User: The target is a PucR C-terminal helix-turn-helix domain-containing protein from Bacillaceae, possibly just one domain of it, and the binder is a nanobody. Where do they meet?

Target: MNSFYKYTFQGFSSLKQDEKESLLQTLSVYLEIHCQISKTAKRLFVHRNTTVYRIEKCEEILAKSMKNPETTLQLRIAL

Starting nanobody: DVQLQASGGGSVQAGGSLRLSCVASQNVSSFASMGWYRQVPGSQRERVALIISDVTIYAGSVEGRFTISRDNAKNSIYLQMNNLKPEDSAVYYCRALLGGFYWGQGTQVTVSS

Predicted structure:
């Protein structure tokens, strides 16, 4: 049993629904577009700084770095 | 151990609709996520729709045409597929996340032009 998947998204459960939606939608697009901030922002119709903030918030909640390719691969599989 | 049973596939003309069902062996509200994936021969499985932390996420190719939903009383998730295209033809799988990934058996969807 891979412990990464057991705990991966538990930190999101305490957030308000609108915050969960914005963070998880942003993370999903970010991972799909190979972790490219500018393309993610364009697809979501938000400013680049908003995208950076959301990805950094996701890193804080997950206690994981998006610079680690094993982490981003596991997150792509989970999402 | 989690068991998932997918059903509802079939053959339909382009523009038609199908509804897929996935019944879980335990309460679907206990899963971290559930979703639908599809695979054509020679390709990797691709995500179609996902429910995670009460947020729904769709592949761009199906957005506006497919709707994922959950019925906790029936331990089920569904995929309503409208305006089907030949490109939607694939084997569809449901997946659940609970400490690990659990896959249902596939159900074939075939869309004729």
């Amino acid at each position: 049993m891979n412990s990464f998947y057991k705990y991966t998204f538990q930190g999101f459960s305490s957030l308000k629904q609108d915050e969960k939606e914005s963070l998880l939608q942003t993370l999903s697009v970010y991972l799909e577009i190979h972790c490219q901030i500018s393309k993610t922002a364009k697809r979501l119709f938000v400013h680049r700084n908003t995208t950076v903030y959301r990805i950094e918030k996701c890193e804080e909640i997950l206690a994981k770095s998006m610079k680690n390719p094993e982490t981003t691969l596991q997150l792509r599989i989970a999402l | 151990d989690v068991q998932l049973q997918a059903s509802g596939g079939g053959s339909v003309q382009a523009g038609g609709s199908l509804r897929l069902s996935c019944v879980a062996s335990q309460n679907v509200s206990s899963f971290a996520s559930m979703g639908w994936y599809r695979q054509v021969p020679g390709s990797q499985r691709e995500r179609v729709a996902l429910i995670i932390s009460d947020v729904t996420i769709y592949a761009g190719s199906v957005e506006g045409r497919f709707t994922i939903s959950r019925d906790n009383a029936k331990n089920s998730i569904y995929l309503q597929m409208n305006n089907l295209k030949p490109e939607d033809s694939a084997v569809y799988y449901c997946r659940a996340l609970l400490g690990g990934f659990y896959w249902g058996q596939g159900t074939q969807v075939t869309v004729s032009s």

Reply: At a mostly helical site that includes the target's Tyr5 and Phe9, a stretch from Gln17 to Ser28, and the C-terminal Ile77, Ala78 and Leu79. Nanobody numbering is sequential along the chain. All structures and binding changes here are computed, and none has been checked by measurement.

User: Does R95E+F101I damage the interface?

Reply: Yes, binding is predicted to suffer. In the binder's CDR3, Arg95 hydrogen-bonds to the backbone of target Ile77 and Ala78, while Phe101 rests against both and Tyr5. The variant has no reliable pose. Glutamate cannot donate those bonds, but this round doesn't separate the two swaps.

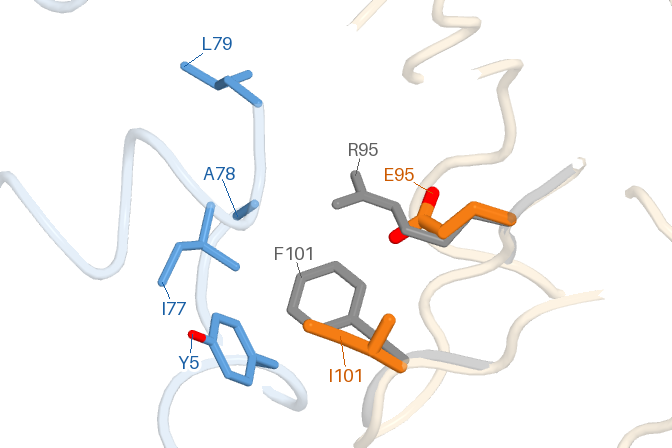
R95E+F101I overlaid on the earlier pose, with old side chains gray, new ones orange, and target Tyr5, Ile77, Ala78 and Leu79 blue. Dashes in these pictures mark polar contacts in a single prediction; only those that persist from model to model count as bonds in the text.

User: Say what S53V does to the interaction.

Reply: It is predicted to tighten it. This CDR2 position keeps its backbone hydrogen bond to target Lys20, and valine adds contact with target Phe9, probably suiting the ring better than a polar serine. This becomes the parent sequence, on which further swaps are made.

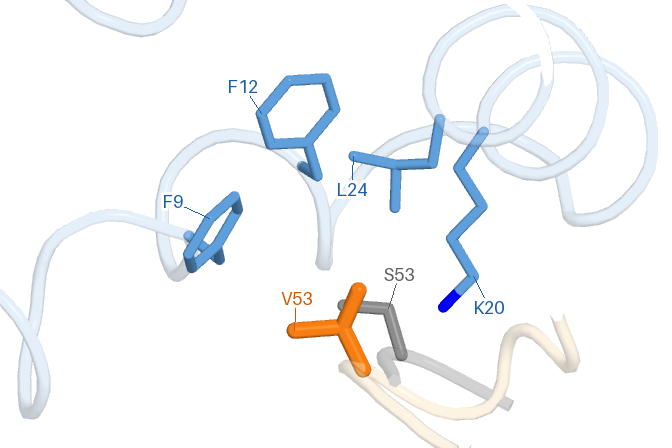
S53V with target Phe9, Phe12, Lys20 and Leu24.

User: What does I57S do to the strength of the complex?

Reply: Weakens it greatly in the prediction, so the parent stays. Ile57 in CDR2 lies against target Leu24 and Ser28. With serine the binder cannot be placed confidently, perhaps because that nonpolar cover is gone.

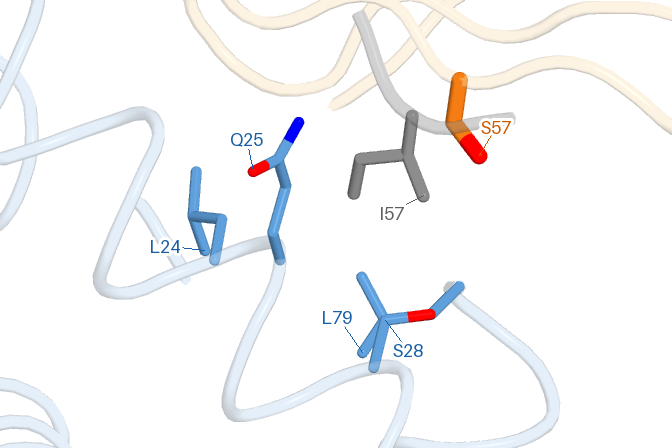
I57S with target Leu24, Gln25, Ser28 and Leu79.

User: How would L98D change the interaction?

Reply: It would be expected to strengthen it. Leu98 in CDR3 has no steady partner, whereas aspartate forms a salt bridge with target Lys6. That charge pairing plausibly explains the gain, and the swap joins the parent sequence.

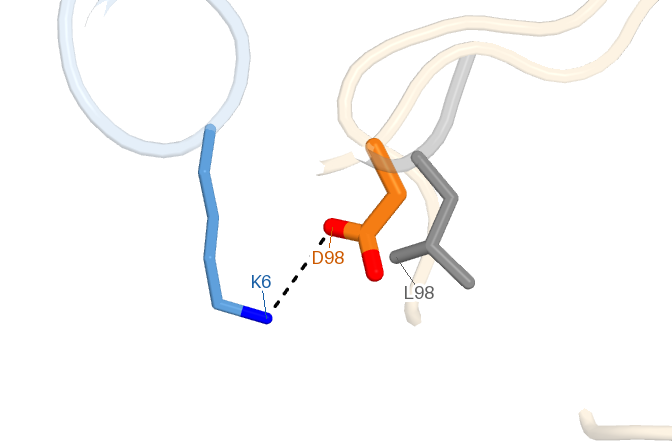
L98D with target Lys6.

User: Quick sanity check on V55K: gain, loss, or wash?

Reply: A large predicted loss. Val55 in CDR2 nestles against target Lys20, Glu21 and Leu24. Lysine yields no dependable pose; a long, positive side chain may fit poorly beside the target's own lysine and leucine.

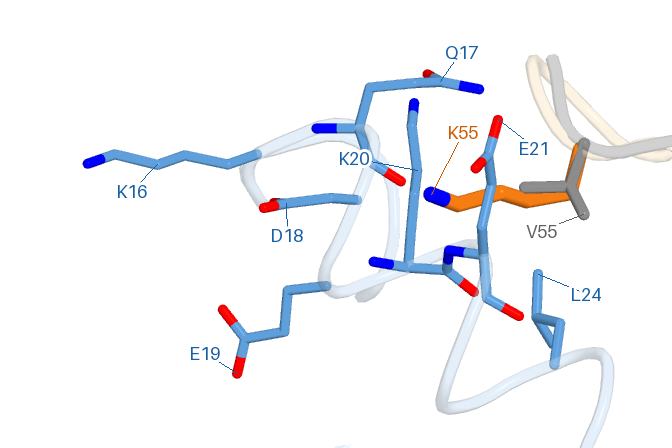
V55K overlaid on the earlier pose, near target Lys20, Glu21 and Leu24.

User: Can you tell me whether D54Y damages the interface?

Reply: Yes, predicted binding suffers badly. Asp54 in CDR2 makes a backbone hydrogen bond to target Gln17 and a salt bridge with target Lys20. Tyrosine removes the charge and adds bulk, either of which could explain why the pose becomes uncertain.

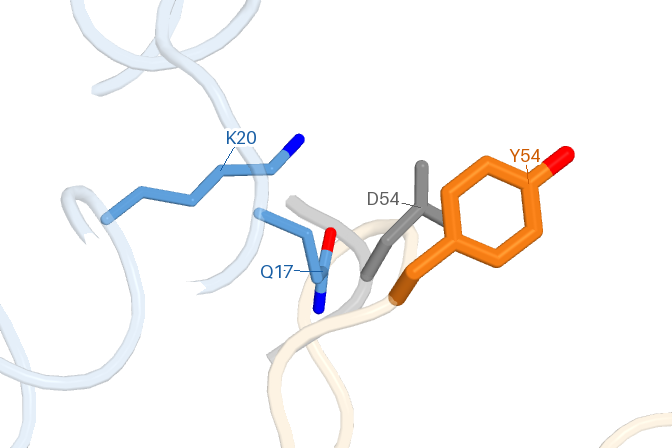
D54Y overlaid on the earlier pose, near target Gln17 and Lys20.

User: Say what V53L does to the interaction.

Reply: Nothing notable; the modelled interaction holds. Leucine touches target Phe9, Phe12, Ser13 and Lys20 but lacks valine's backbone bond to Lys20. At target Leu79, binder Tyr37 gains a hydrogen bond and binder Ile52 loses contact. These changes may cancel, and the parent keeps valine.

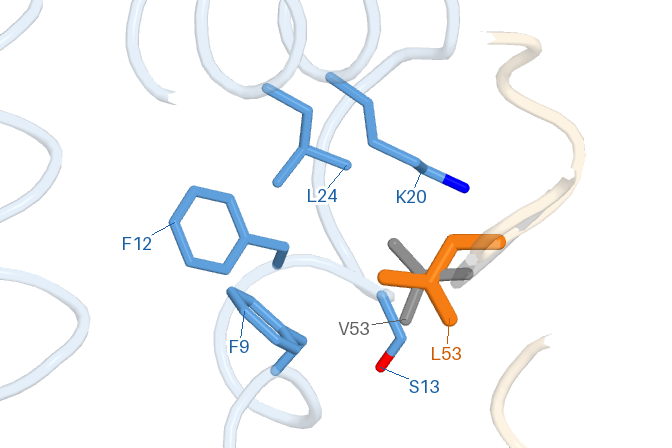
V53L with target Phe9, Phe12, Ser13, Lys20 and Leu24.

User: What does V55I do to the strength of the complex?

Reply: Weakens it, by prediction. Isoleucine meets target Lys20, Glu21 and Leu24 just as valine does, so the contacts don't explain the loss. Valine stays.

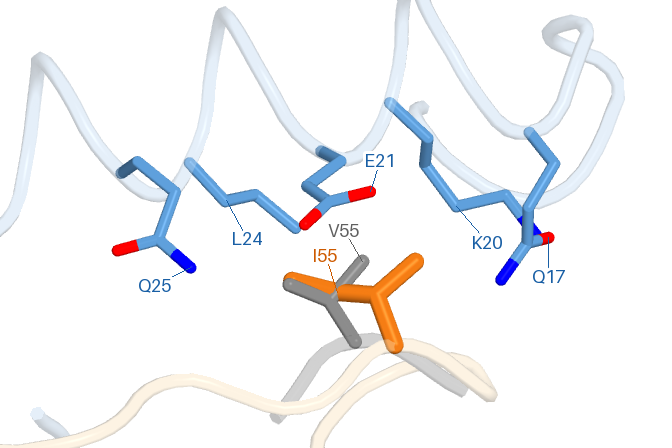
V55I with target Lys20, Glu21 and Leu24.

User: How would D54E+F101G change the interaction?

Reply: It would weaken it sharply in the model, with the binder in a different pose. Glu54 only grazes target Lys6, giving up aspartate's links to Gln17 and Lys20. Gly101 retains none of phenylalanine's contact with target Tyr5 and Ile77. Neither swap can be blamed alone.

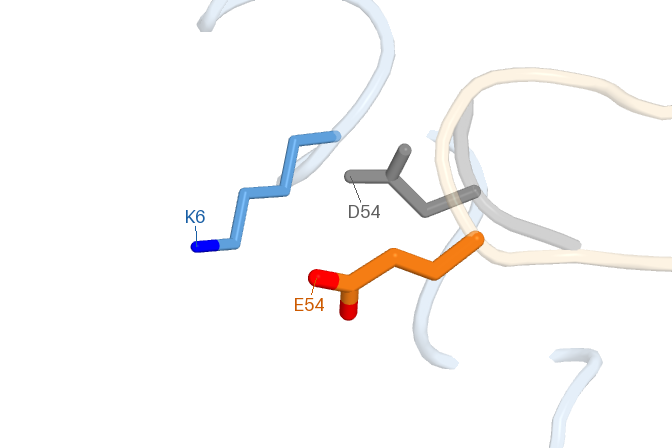
D54E near target Lys6, with the old binder overlaid on the new pose.

User: And I52H: gain, loss, or wash?

Reply: A heavy computed loss. Ile52 in CDR2 touches both Phe9 and Leu79 of the target. Histidine gives no trustworthy pose, and its polar ring is probably a poor match for those hydrophobic neighbours.

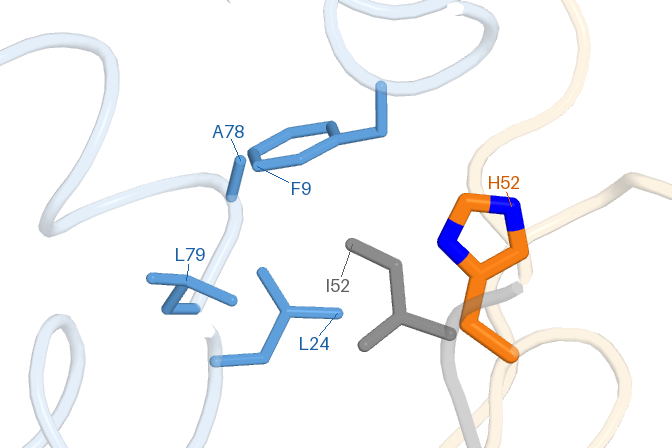
I52H overlaid on the earlier pose, near target Phe9, Leu24, Ala78 and Leu79.

User: Does G99R damage the interface?

Reply: No, binding is predicted to hold. Gly99 in CDR3 brushes target Asn2 and Tyr5, and arginine likewise only brushes Met1 and Ser3. Binder Ala32 gains contact with target Tyr5 and Lys6, without a clear benefit. The parent is unchanged.

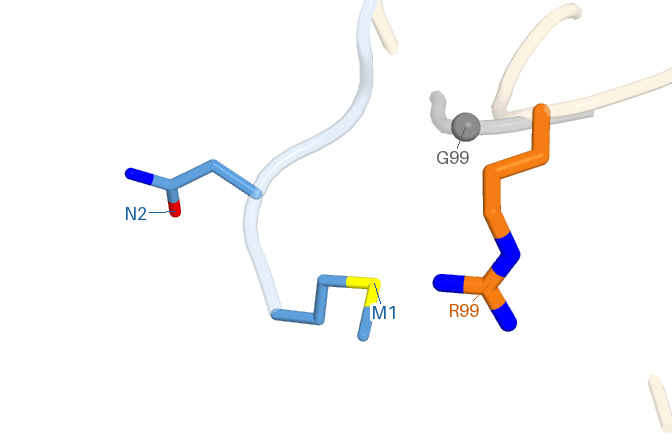
G99R with target Met1 and Asn2.

User: Say what R95M does to the interaction.

Reply: It loosens the predicted interaction greatly, leaving no reliable pose. Methionine is long but cannot replace arginine's hydrogen bonds to the backbone of target Ile77 and Ala78. That suggests a need for a donor or positive charge here, consistent with the glutamate round.

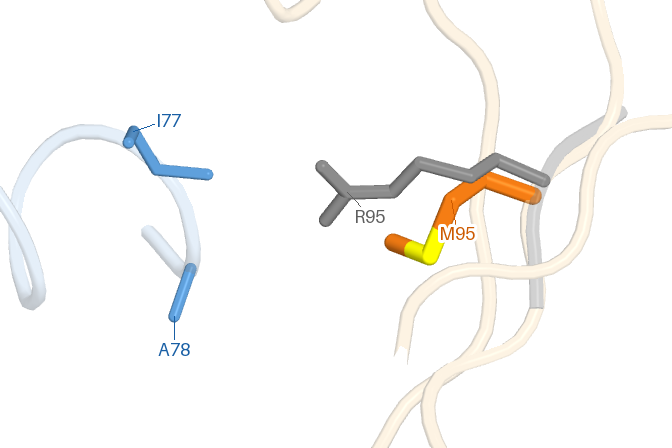
R95M with target Ile77 and Ala78.

User: What does L97K do to the strength of the complex?

Reply: Weakens it severely in the model. Leu97 in CDR3 sits against target Tyr5 and Ala78. The lysine variant has no convincing placement, possibly because burying a charge in this nonpolar patch is costly.

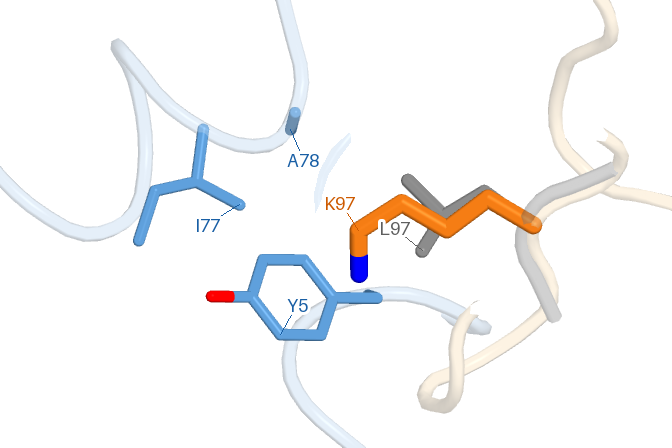
L97K overlaid on the earlier pose, near target Tyr5, Ile77 and Ala78.

User: How would G99T+F101S change the interaction?

Reply: It would strengthen it, according to the prediction, and both swaps enter the parent sequence. Thr99, like glycine, only skims the target, now at Ser3, Phe4 and Tyr5. Ser101 gives up phenylalanine's contact with target Tyr5 and Ile77.

Elsewhere, CDR1 engages: Ser29 gains a backbone hydrogen bond to target Lys6, and Ala32 settles against target Tyr5 and Lys6. Binder Arg95 loses its bond to target Ala78, and binder Asp98 its salt bridge. The new contacts may outweigh those losses, though Ala32 made the same ones with G99R to no benefit. Neither swap can take sole credit.

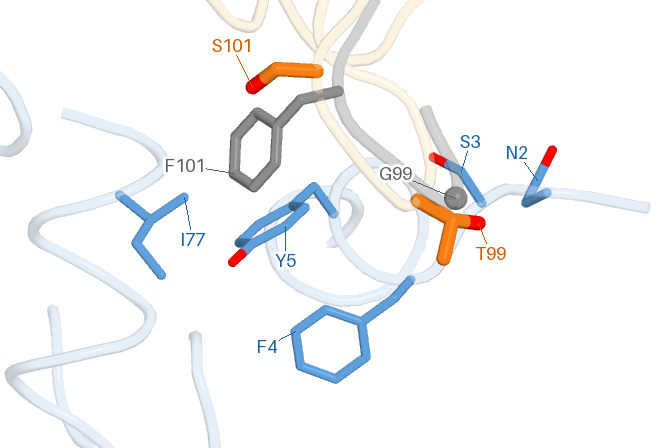
G99T+F101S with target Asn2, Ser3, Phe4, Tyr5 and Ile77.

User: Quick check on S29Y+V53L: gain, loss, or wash?

Reply: A predicted loss. Tyr29 trades serine's backbone bond to target Lys6 for a faint touch, and binder Ala32 loses Lys6 too. Leu53 keeps its backbone bond and spreads from target Phe9 onto Phe12, Lys20 and Leu24. V53L alone was neutral, which points toward S29Y, although that was in an earlier parent.

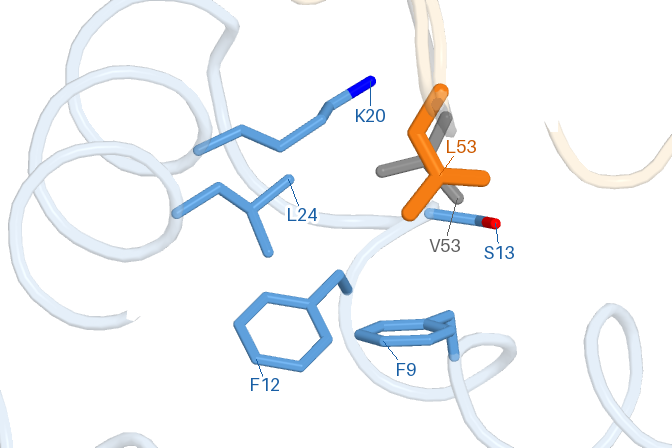
V53L with target Phe9, Phe12, Ser13, Lys20 and Leu24.

User: Would A32Y+V53G damage the interface?

Reply: Yes, binding is expected to suffer greatly, and no clear pose emerges. Tyrosine may crowd the spot where alanine meets target Tyr5 and Lys6, while glycine removes the side chain touching target Phe9. Either or both could be responsible.

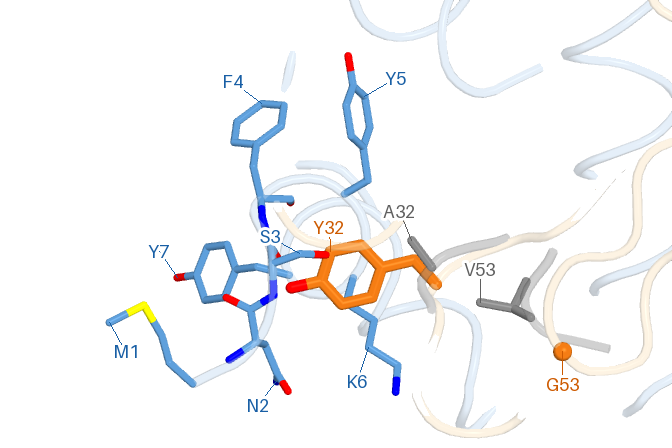
A32Y+V53G overlaid on the earlier pose, near target Met1 through Tyr7.

User: Say what D54T does to the interaction.

Reply: It loosens it greatly in the prediction, with the pose unresolved. In this parent, Asp54's only steady contact is a backbone hydrogen bond to target Gln17, which threonine could also make. The contacts therefore don't explain it; aspartate's charge or its effect on loop shape may matter.

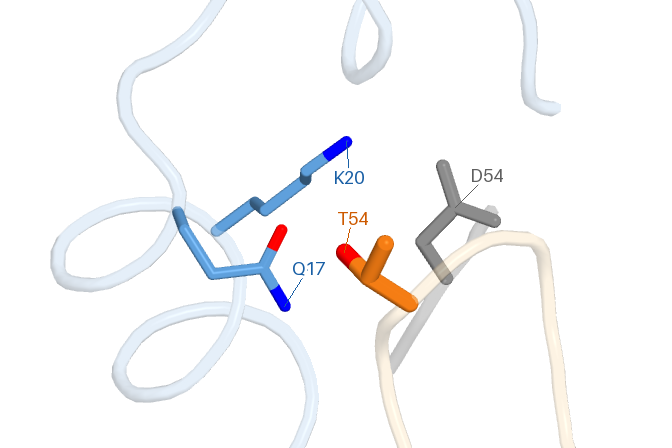
D54T overlaid on the earlier pose, near target Gln17 and Lys20.

User: What does F31Y do to the strength of the complex?

Reply: Weakens it, as modelled. Phe31 in CDR1 hardly reaches target Lys6, while tyrosine lies against target Gln10 and Ser13. Binder Ser29 exchanges its hydrogen bond to Lys6 for packing, and binder Asp98 gains a backbone-to-backbone bond there. Binder Ala32 loses target Tyr5 and Lys6, so the rearrangement may cost more than it adds.

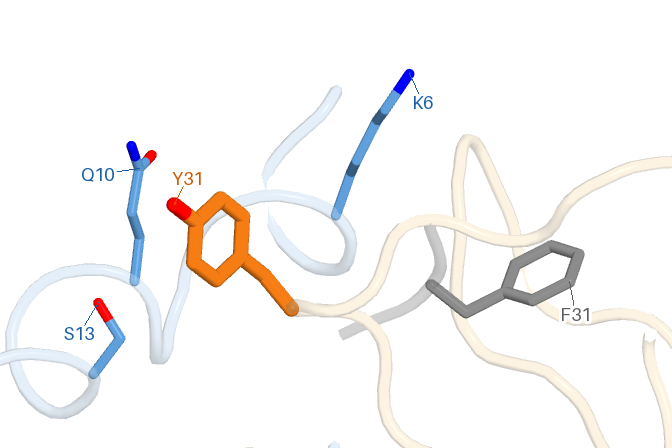
F31Y near target Lys6, Gln10 and Ser13, with the old binder overlaid on the new pose.

User: S33A: gain, loss, or wash?

Reply: A computed loss. Ser33 in CDR1 lightly touches target Ala78, and alanine has no steady contact. Binder Thr56 also loses its backbone hydrogen bond to target Gln25, which hints at an indirect effect on CDR2. Serine stays.

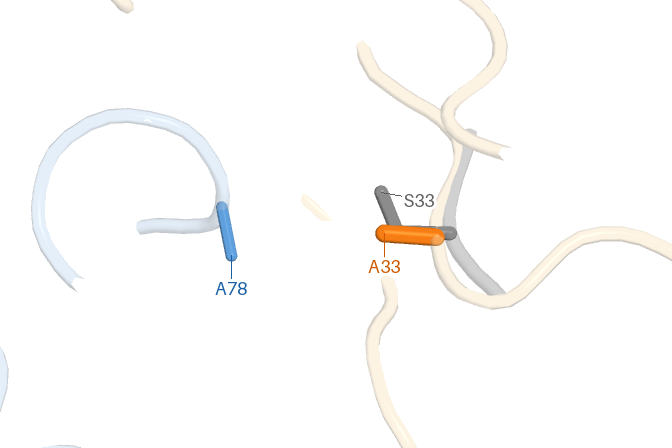
S33A with target Ala78.

User: Which design comes out best?

Reply: The one carrying S53V+L98D+G99T+F101S. It is predicted to bind far better than the start, with a confidently modelled interface.

Final nanobody: DVQLQASGGGSVQAGGSLRLSCVASQNVSSFASMGWYRQVPGSQRERVALIIVDVTIYAGSVEGRFTISRDNAKNSIYLQMNNLKPEDSAVYYCRALDTGSYWGQGTQVTVSS

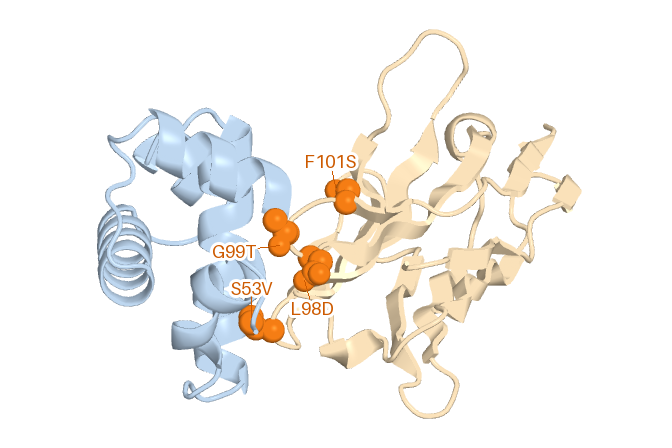
The final complex, with the target pale blue, the binder pale orange and side chains that differ from the start as orange spheres.

User: So what does this target want from a binder?

Reply: The predictions favor a hydrophobic CDR2 face, with Leu50, Ile52, Val53, Val55 and Ile57 covering the area around target Phe9, Leu24 and Leu79. Position 53 accepts valine or leucine, whereas 55 prefers valine even to isoleucine. The loop's backbone bonds to target Gln17, Lys20 and Gln25, and aspartate is favored at 54.

At the target's C-terminus, they favor hydrogen-bond donors: binder Arg95 reaches the backbone of target Ile77, and framework Arg47, never swapped, bonds to target Leu79 and Ser28. Binder Leu97 supplies nonpolar contact with target Tyr5 and Ala78.

Near the target's N-terminus, small CDR1 residues appear to suit, with Ser29, Ser30 and Ala32 meeting target Lys6. Aspartate is preferred to leucine at binder position 98, where it ends up bonded to target Ser3. Binder Thr99 and Ser101 are favored as a pair, despite little direct contact.

The predictions disfavor polar or charged replacements at binder positions 52, 55, 57 and 97, and losing Ser33, Asp54 or Arg95. Every variant with a new tyrosine in CDR1 also fares worse, though only F31Y isolates that effect.